The target was the LpdD-like chaperone-like domain-containing protein from Paenibacillus.

Target sequence: MNPEEIELTAMPVGCDLLLVISGGVRHIGAASTAYLNGERVEVQTSAVPHHKEHTISEDICIRVAEALNRTVTVVMGIHYDDLTKEGIKEVVEIVNNKVIQYLAQQM

Starting nanobody: QWQLVESGGGLVQAGGSLRLSCTASGFTFSINAMGWYRQTAGNEREWVAFIFKDGSAAYADSVKGRFTISRDNAKNTVYLQMNSLKPEDTAVYYCAARVTSRGGREPYWGQGTPVTVSS

The two are predicted to dock like this:
């Protein structure tokens, strides 16, 4: 798996944020929006049926919204055919590393 | 009024350990996320570690396995345990945080605590 194929693009929406995380065949599998409601982070997700990206998009969205204190939408467009369990873990690790690097630049 | 105060820096020999603290005061709310950064003269601040509200953490490659970030929500304090210190770890260490009550577009930064690791 080539980590260079996974890209994170950030677009400010006023004070808020849109992240697009894409790689592989690049089909949108999920979009999550998180926002702060008092001290709680609330999240809502739209997922394309038979796609598993919604768990990753929710976790990332909550993490970024909480870290930056902003409303955040994360769109996940990552798809790789026939991944093993280890391949899936590798994709998740690469995505998390991209998100962490983005957060480090925003602090 | 609220602020972040780092403490725990100092002079230590290579191979030694230090524990840094960052305490938030004047708040009635929890720290949502915090990072530790470090800076040497003439260089940009370098990310060291993050800790998220749920207690999970992430580290820069240069410190993985040697540094541990943790938090005590009751005290509004975040810690950086630095083990196996190297001369390359010499820097001023800063904490940064975003908080729920205000902060908006800017993080809050502490004043920094200097760490010197002698060979």
């Amino acid at each position: 798996m080539n980590p260079e194929e996974i890209e994170l693009t950030a677009m400010p929406v006023g004070c808020d944020l849109l992240l697009v995380i894409s790689g592989g065949v690049r089909h949108i599998g999920a979009a999550s929006t998180a926002y702060l409601n008092g001290e709680r982070v609330e999240v809502q997700t739209s997922a394309v049926p038979h796609h598993k990206e919604h768990t990753i998009s929710e976790d990332i969205c909550i993490r970024v919204a909480e870290a930056l204190n902003r409303t955040v939408t994360v769109v996940m467009g990552i798809h790789y055919d026939d991944l093993t369990k280890e391949g899936i873990k590798e994709v998740v690790e690469i995505v998390n590393n991209k998100v962490i690097q983005y957060l480090a630049q925003q602090m | 009024q609220w602020q972040l105060v780092e403490s725990g820096g100092g002079l230590v020999q290579a191979g030694g350990s230090l524990r840094l603290s960052c305490t938030a005061s004047g708040f009635t709310f929890s720290i949502n996320a915090m990072g530790w950064y470090r800076q040497t003269a003439g260089n940009e601040r370098e990310w060291v570690a993050f800790i998220f509200k749920d207690g999970s953490a992430a580290y820069a490659d240069s410190v993985k396995g040697r540094f541990t970030i943790s938090r005590d929500n009751a005290k509004n304090t975040v810690y950086l345990q630095m083990n196996s210190l190297k001369p390359e770890d010499t820097a001023v260490y800063y904490c940064a945080a975003r908080v729920t009550s205000r902060g908006g577009r800017e993080p809050y930064w502490g004043q920094g605590t200097p760490v010197t690791v002698s060979s």

Every structure, gain, loss and neutral result described here was computed rather than measured.

The first trial swapped the binder's alanine 58 to glycine (numbering runs sequentially along each chain). Ala58, in CDR2, rested against target Ile100. The swap was predicted to be tolerated, and the starting design remained the incumbent. Gly58 only grazed target Asn97 and Ile100, while target Arg63 traded a hydrogen bond with binder Ser56 for a salt bridge with binder Asp54, so gains may have offset losses.

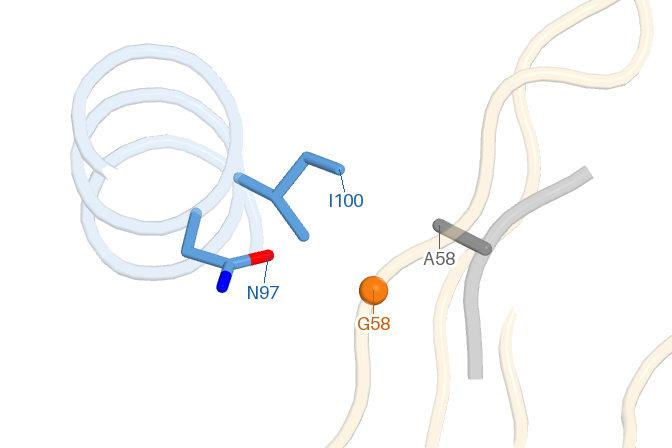
Alanine 58 to glycine near target Asn97 and Ile100, with the old side chain gray, the new orange and target residues blue. Each close-up shows one of several predicted models, with close polar atoms joined by dashes; a bond that most other predictions lack is treated as absent in the text.

Next came phenylalanine 52 to tyrosine, at a CDR2 ring lying against target Arg63, Ile100 and Leu103. This was predicted to be neutral and was not kept. Tyrosine held the same partners, suggesting that the ring mattered and the hydroxyl added little.

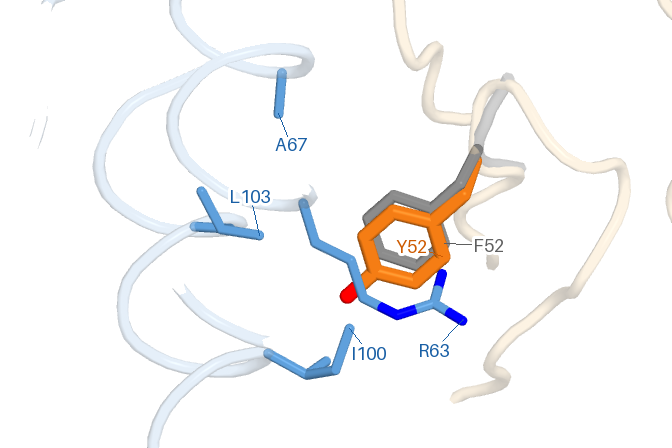
Phenylalanine 52 to tyrosine, with target Arg63, Ala67, Ile100 and Leu103.

In CDR3, proline 107 to isoleucine replaced a contact with target Met107. The prediction was severely damaging. The binder could not be placed reliably, leaving no contacts to interpret, though proline's rigidity may have helped shape the loop.

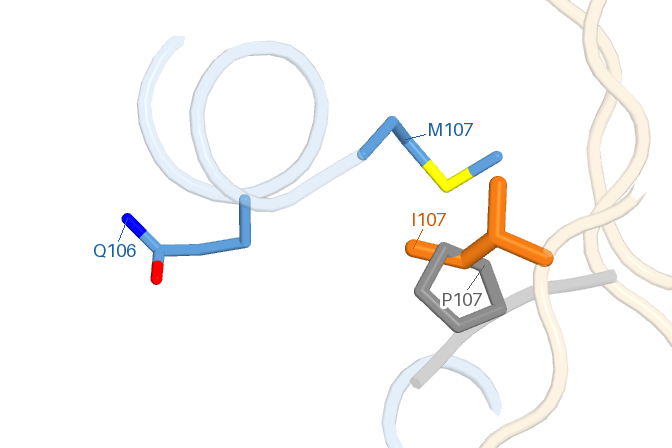
Proline 107 to isoleucine, with target Gln106 and Met107.

Alanine 33 to phenylalanine enlarged a CDR1 residue that touched target Ala67. Predicted to be advantageous, this design became the incumbent. The ring kept that contact and also reached target Met107, probably covering hydrophobic surface beyond a methyl group's reach.

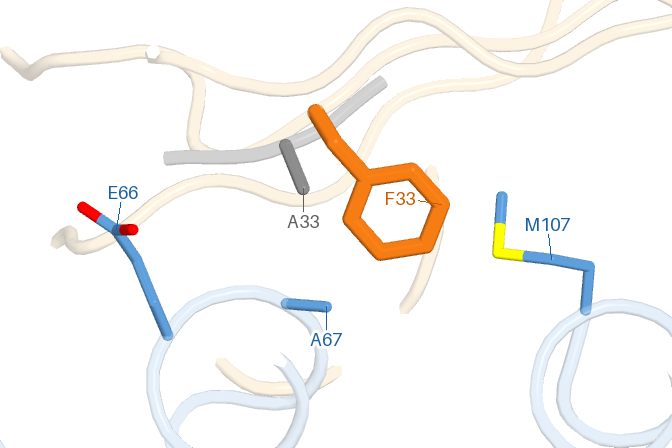
Alanine 33 to phenylalanine, with target Glu66, Ala67 and Met107.

With binder Phe33 in place, alanine 58 to glycine again removed the methyl beside target Ile100. This time it was predicted to be damaging. Gly58 hardly reached that residue, and binder Ser30 lost a hydrogen bond to target Glu39. A new salt bridge from binder Asp54 to target Arg63 apparently did not compensate.

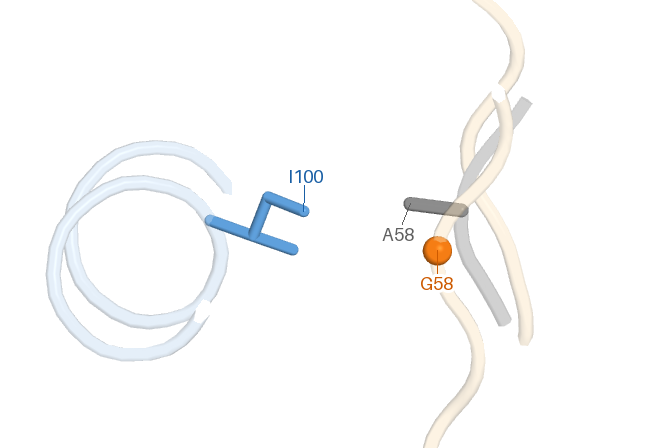
Alanine 58 to glycine, with target Ile100.

Arginine 102 to tyrosine altered a CDR3 residue with no consistent target partner. The swap was predicted to be tolerated, and the incumbent stood. Tyrosine found no lasting contact either, which likely explained the indifference.

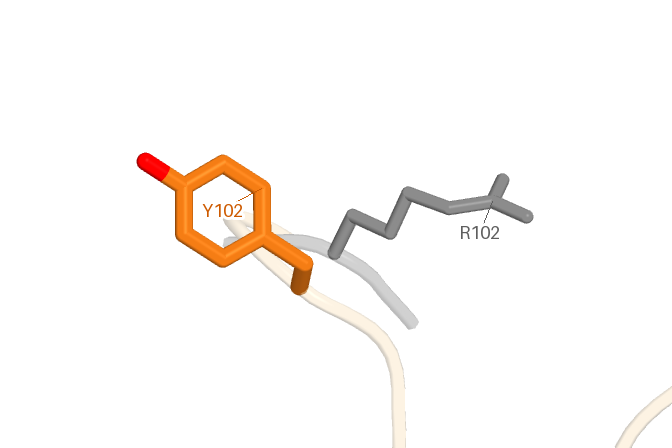
Arginine 102 to tyrosine, with no target residue close enough to draw.

Phenylalanine 50 to proline changed a CDR2 residue spanning target Ile100, Leu103, Ala104 and Met107. A damaging effect was predicted. Proline retained only target Ile100 and Ala104, and binder Phe33 and Trp47 also lost packing. The smaller ring probably left this hydrophobic patch underfilled.

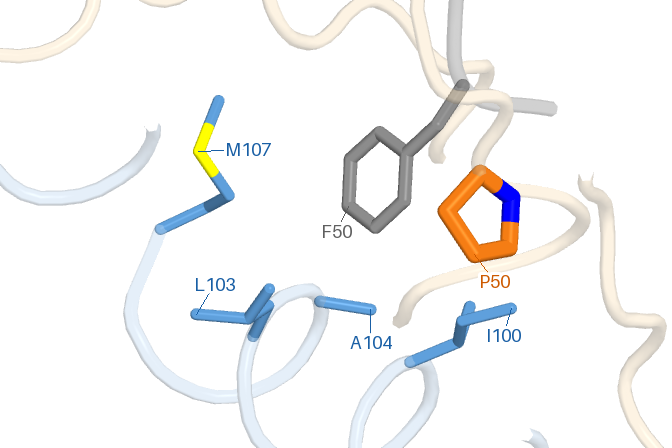
Phenylalanine 50 to proline, with target Ile100, Leu103, Ala104 and Met107.

Also in CDR2, aspartate 54 to tyrosine replaced an acid that brushed target Arg63. It was predicted to be damaging. Tyrosine leaned on target Glu66 instead, and binder Ser56 lost its hydrogen bond to target Arg63. A small acid seemed a better neighbor for that positive charge.

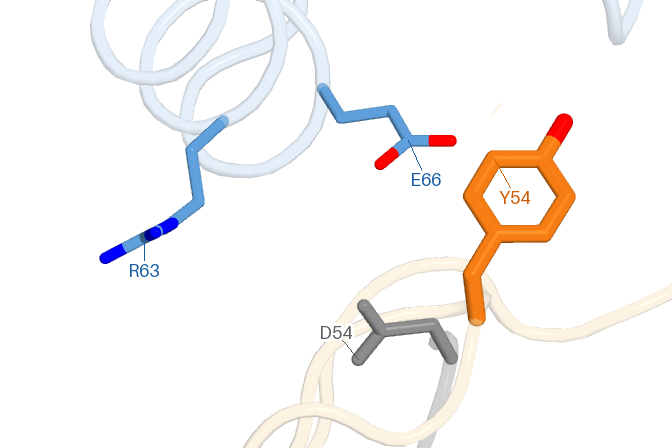
Aspartate 54 to tyrosine, with target Arg63 and Glu66.

One trial combined aspartate 54 to tryptophan with arginine 98 to leucine. Binder Asp54 lightly touched target Arg63, while Arg98 in CDR3 lay against target Leu68 and Met107 and hydrogen-bonded to the backbone of target Gln106. Together they were predicted to be severely damaging. No dependable model of the complex emerged, and neither swap could be blamed individually.

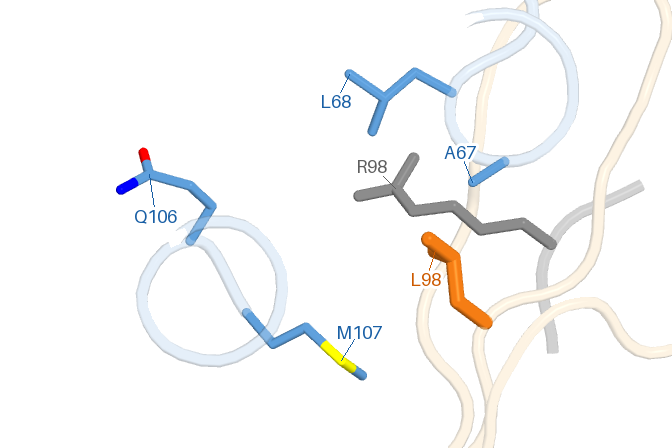
Arginine 98 to leucine, with target Ala67, Leu68, Gln106 and Met107.

Arginine 98 to asparagine was then tried alone, shortening the side chain that reached target Leu68, Gln106 and Met107. It was predicted to be tolerated but was not adopted. Asparagine gave up those contacts for a hydrogen bond to the backbone of target Ala67, and binder Arg105 lost its bond to the backbone of target Asn69. Positive charge at binder position 98 therefore seemed dispensable.

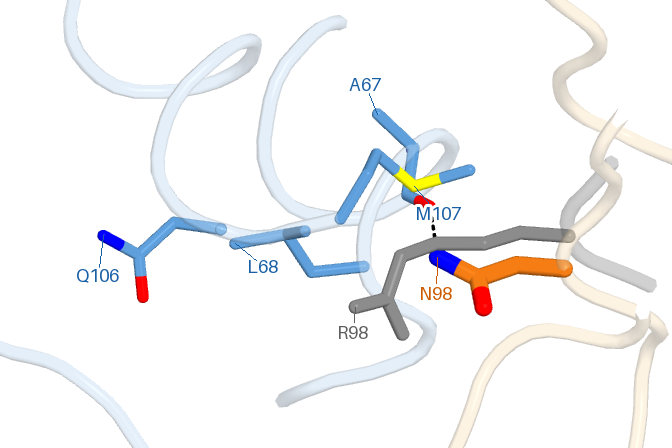
Arginine 98 to asparagine, with target Ala67, Leu68, Gln106 and Met107.

Lysine 53 to arginine changed a CDR2 residue salt-bridged to target Glu39 and Glu66. The predicted effect was neutral, so lysine stayed. Arginine preserved both bridges and added a hydrogen bond to the backbone of target Glu39, suggesting that either positive side chain could serve these acids.

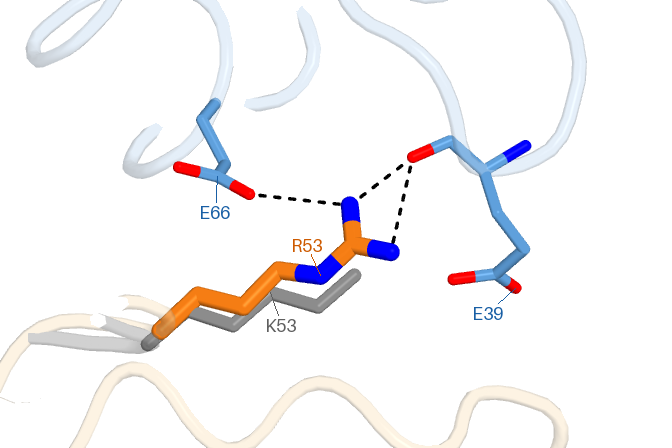
Lysine 53 to arginine, with target Glu39 and Glu66.

Serine 30 to glycine came together with phenylalanine 52 to glycine. The CDR1 serine had hydrogen-bonded to target Glu39, and the CDR2 ring had covered target Arg63, Ile100 and Leu103. The pair was predicted to be highly damaging, with no trustworthy binding arrangement. Losing the ring was a plausible cause, as were looser loops, but the trial did not separate the swaps.

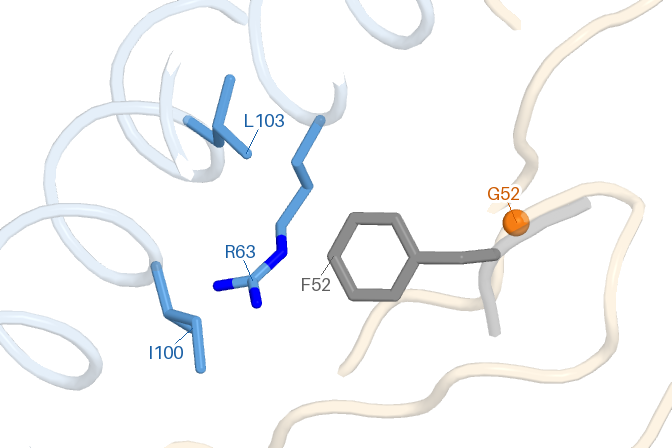
Phenylalanine 52 to glycine, with target Arg63, Ile100 and Leu103.

Within CDR3, arginine 98 to methionine was paired with arginine 105 to serine. The first arginine contacted target Leu68, Gln106 and Met107, and the second hydrogen-bonded to the backbone of target Asn69. The combination was predicted to be advantageous, and both swaps joined Phe33 in the incumbent.

Met98 settled against target Gln106 and Met107, while Ser105 touched target Leu68 and hydrogen-bonded to its backbone. Binder Asn32 gained a bond to the backbone of target Ala67, although binder Ser30 lost its bond to target Glu39. A flexible nonpolar chain and a compact hydroxyl may have fitted more closely than two arginines, but neither could be credited alone.

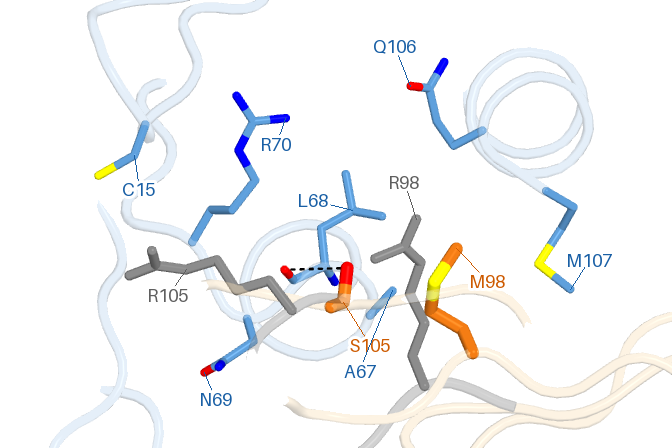
Arginine 98 to methionine and arginine 105 to serine, with target residues including Leu68, Asn69, Gln106 and Met107.

Phenylalanine 33 to asparagine put an amide where the CDR1 ring met target Ala67 and Met107. This was predicted to be severely damaging. Asparagine merely skimmed the former and missed the latter, and nearby hydrogen bonds rearranged. As with alanine, a side chain lacking hydrophobic bulk apparently could not span the two.

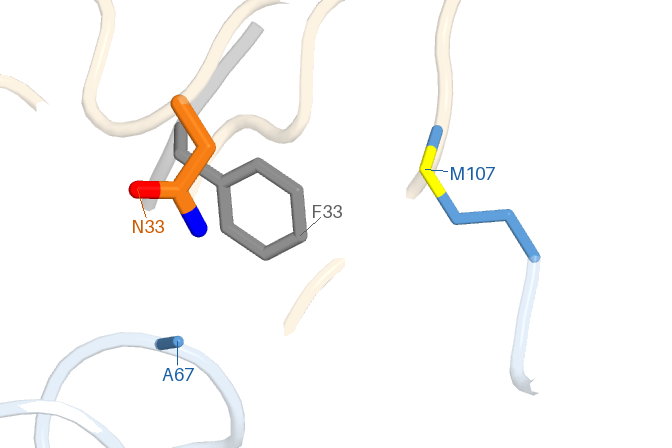
Phenylalanine 33 to asparagine, with target Ala67 and Met107.

Arginine 102 to tyrosine was repeated in the altered CDR3, where the arginine still lacked a steady partner. Again it was predicted to be tolerated and was left out. Tyrosine also stayed unengaged, consistent with a side chain outside the interface.

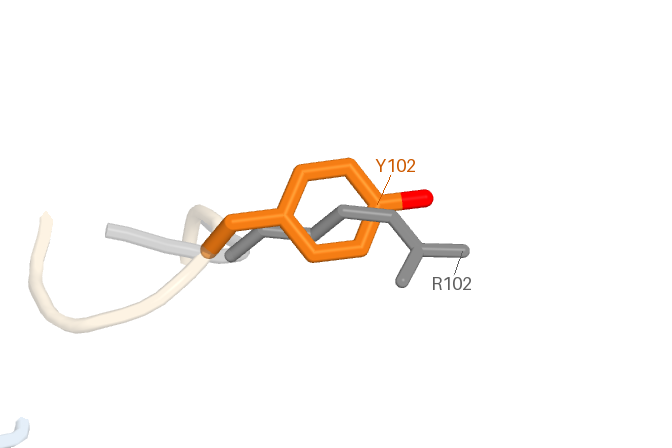
Arginine 102 to tyrosine, with no target residue within drawing distance.

In CDR1, asparagine 32 to glutamate replaced a residue that touched target Ala67 and hydrogen-bonded to its backbone. The prediction was neutral, leaving the incumbent unchanged. Glutamate contacted target Glu66 and Ala67, bringing two negative charges close, while binder Phe33 shifted onto target Ile100 and Leu103. Repacking may have balanced the repulsion.

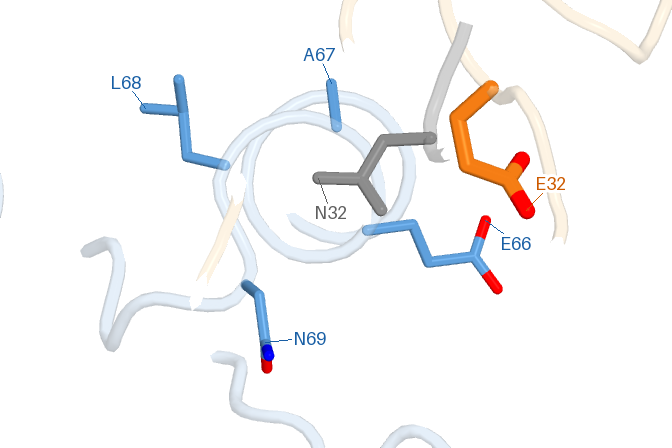
Asparagine 32 to glutamate, with target Glu66, Ala67, Leu68 and Asn69.

Alanine 97 to tyrosine enlarged a CDR3 residue in glancing contact with target Met107. The swap was predicted to be damaging. Tyrosine's contact stayed just as faint, and despite some new contacts elsewhere, binder Asn32 and Gly104 lost hydrogen bonds to target Ala67 and Asn69, respectively. The bulk probably disturbed the neighboring loops.

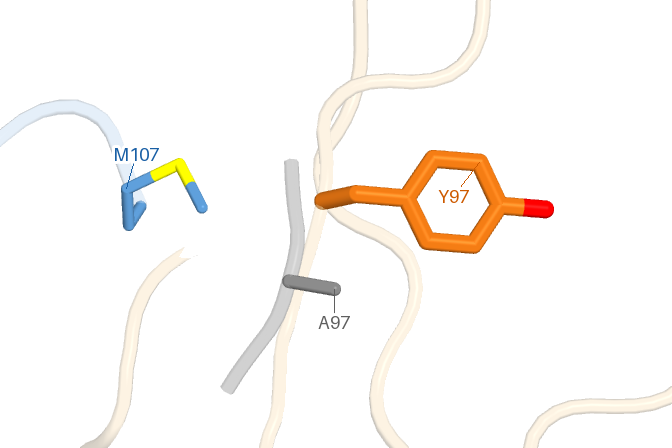
Alanine 97 to tyrosine, with target Met107.

Serine 105 to leucine changed the CDR3 residue that touched target Leu68 and bonded to its backbone. The predicted result was damaging. Leucine kept the packing but had no hydroxyl for the bond, and binder Gly104 lost its backbone hydrogen bond to target Asn69. This spot seemed to prefer a compact polar group.

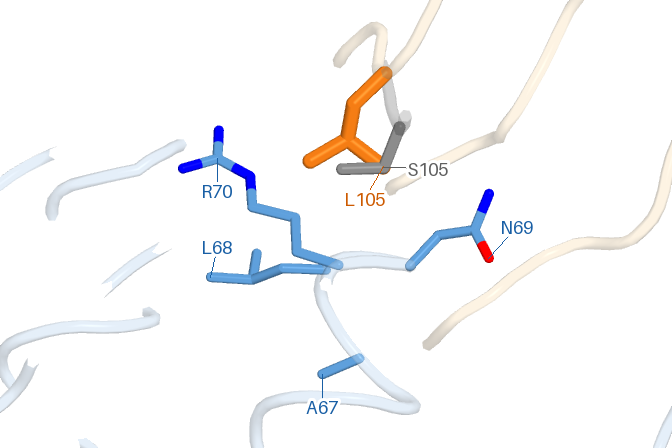
Serine 105 to leucine, with target Ala67, Leu68, Asn69 and Arg70.

Alanine 58 to glycine was tried on the incumbent carrying Phe33, Met98 and Ser105, where the methyl still met target Ile100. Here it was predicted to be advantageous and was kept. Gly58 only brushed target Asn97 and Ile100, but binder Phe33 took over the latter contact from binder Phe50, and binder Asn32 moved its hydrogen bond to the backbone of target Glu66. Glycine may have allowed a repositioning that paid off only with the revised CDR3, though the contacts did not fully explain its three different outcomes.

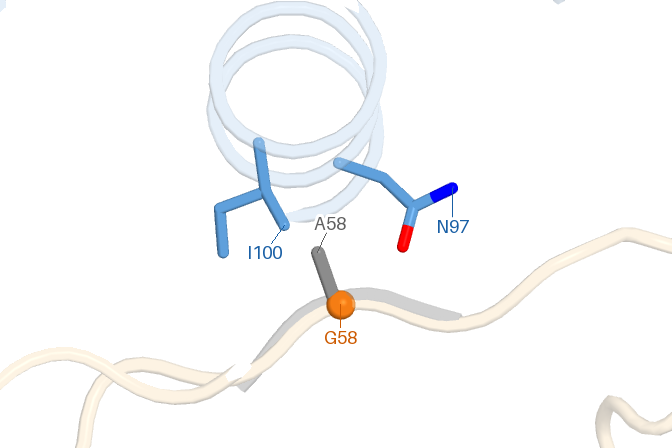
Alanine 58 to glycine, with target Asn97 and Ile100 and the old binder laid onto the new pose.

That design was the best overall, with Phe33, Gly58, Met98 and Ser105 together predicted to be highly advantageous over the start, and its interface was modelled with confidence.

Final nanobody: QWQLVESGGGLVQAGGSLRLSCTASGFTFSINFMGWYRQTAGNEREWVAFIFKDGSAGYADSVKGRFTISRDNAKNTVYLQMNSLKPEDTAVYYCAAMVTSRGGSEPYWGQGTPVTVSS

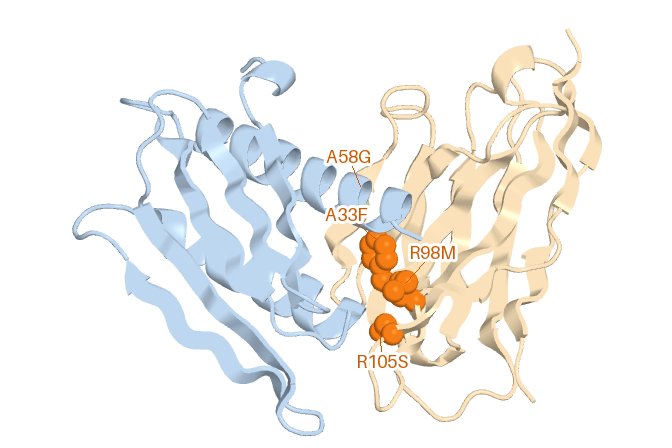
The whole final complex, with the target pale blue, the binder pale orange and side chains that differ from the start as orange spheres.

Overall, the predictions favored a hydrophobic binder face over target Ile100, Leu103, Ala104 and Met107. Aromatic rings at binder positions 33, 50 and 52 carried it, with tyrosine also acceptable at 52. Binder Met98 and Pro107 contributed contacts, as did the untested framework residues Tyr37, Trp47 and Trp109.

Around that face, the predictions favored aspartate at binder position 54 beside target Arg63, and a small hydrogen-bonding residue at 105, where CDR3 ran along target Ala67 to Arg70. Binder positions 32, 53 and 102 accepted the swaps tried, while glycine at 58 helped only after the other changes. The things to avoid in the binder were shrinking the rings at 33 and 50 (and probably 52), replacing Pro107 with isoleucine, putting bulky aromatics at 54 or 97, and trading the hydroxyl at 105 for a purely hydrophobic side chain.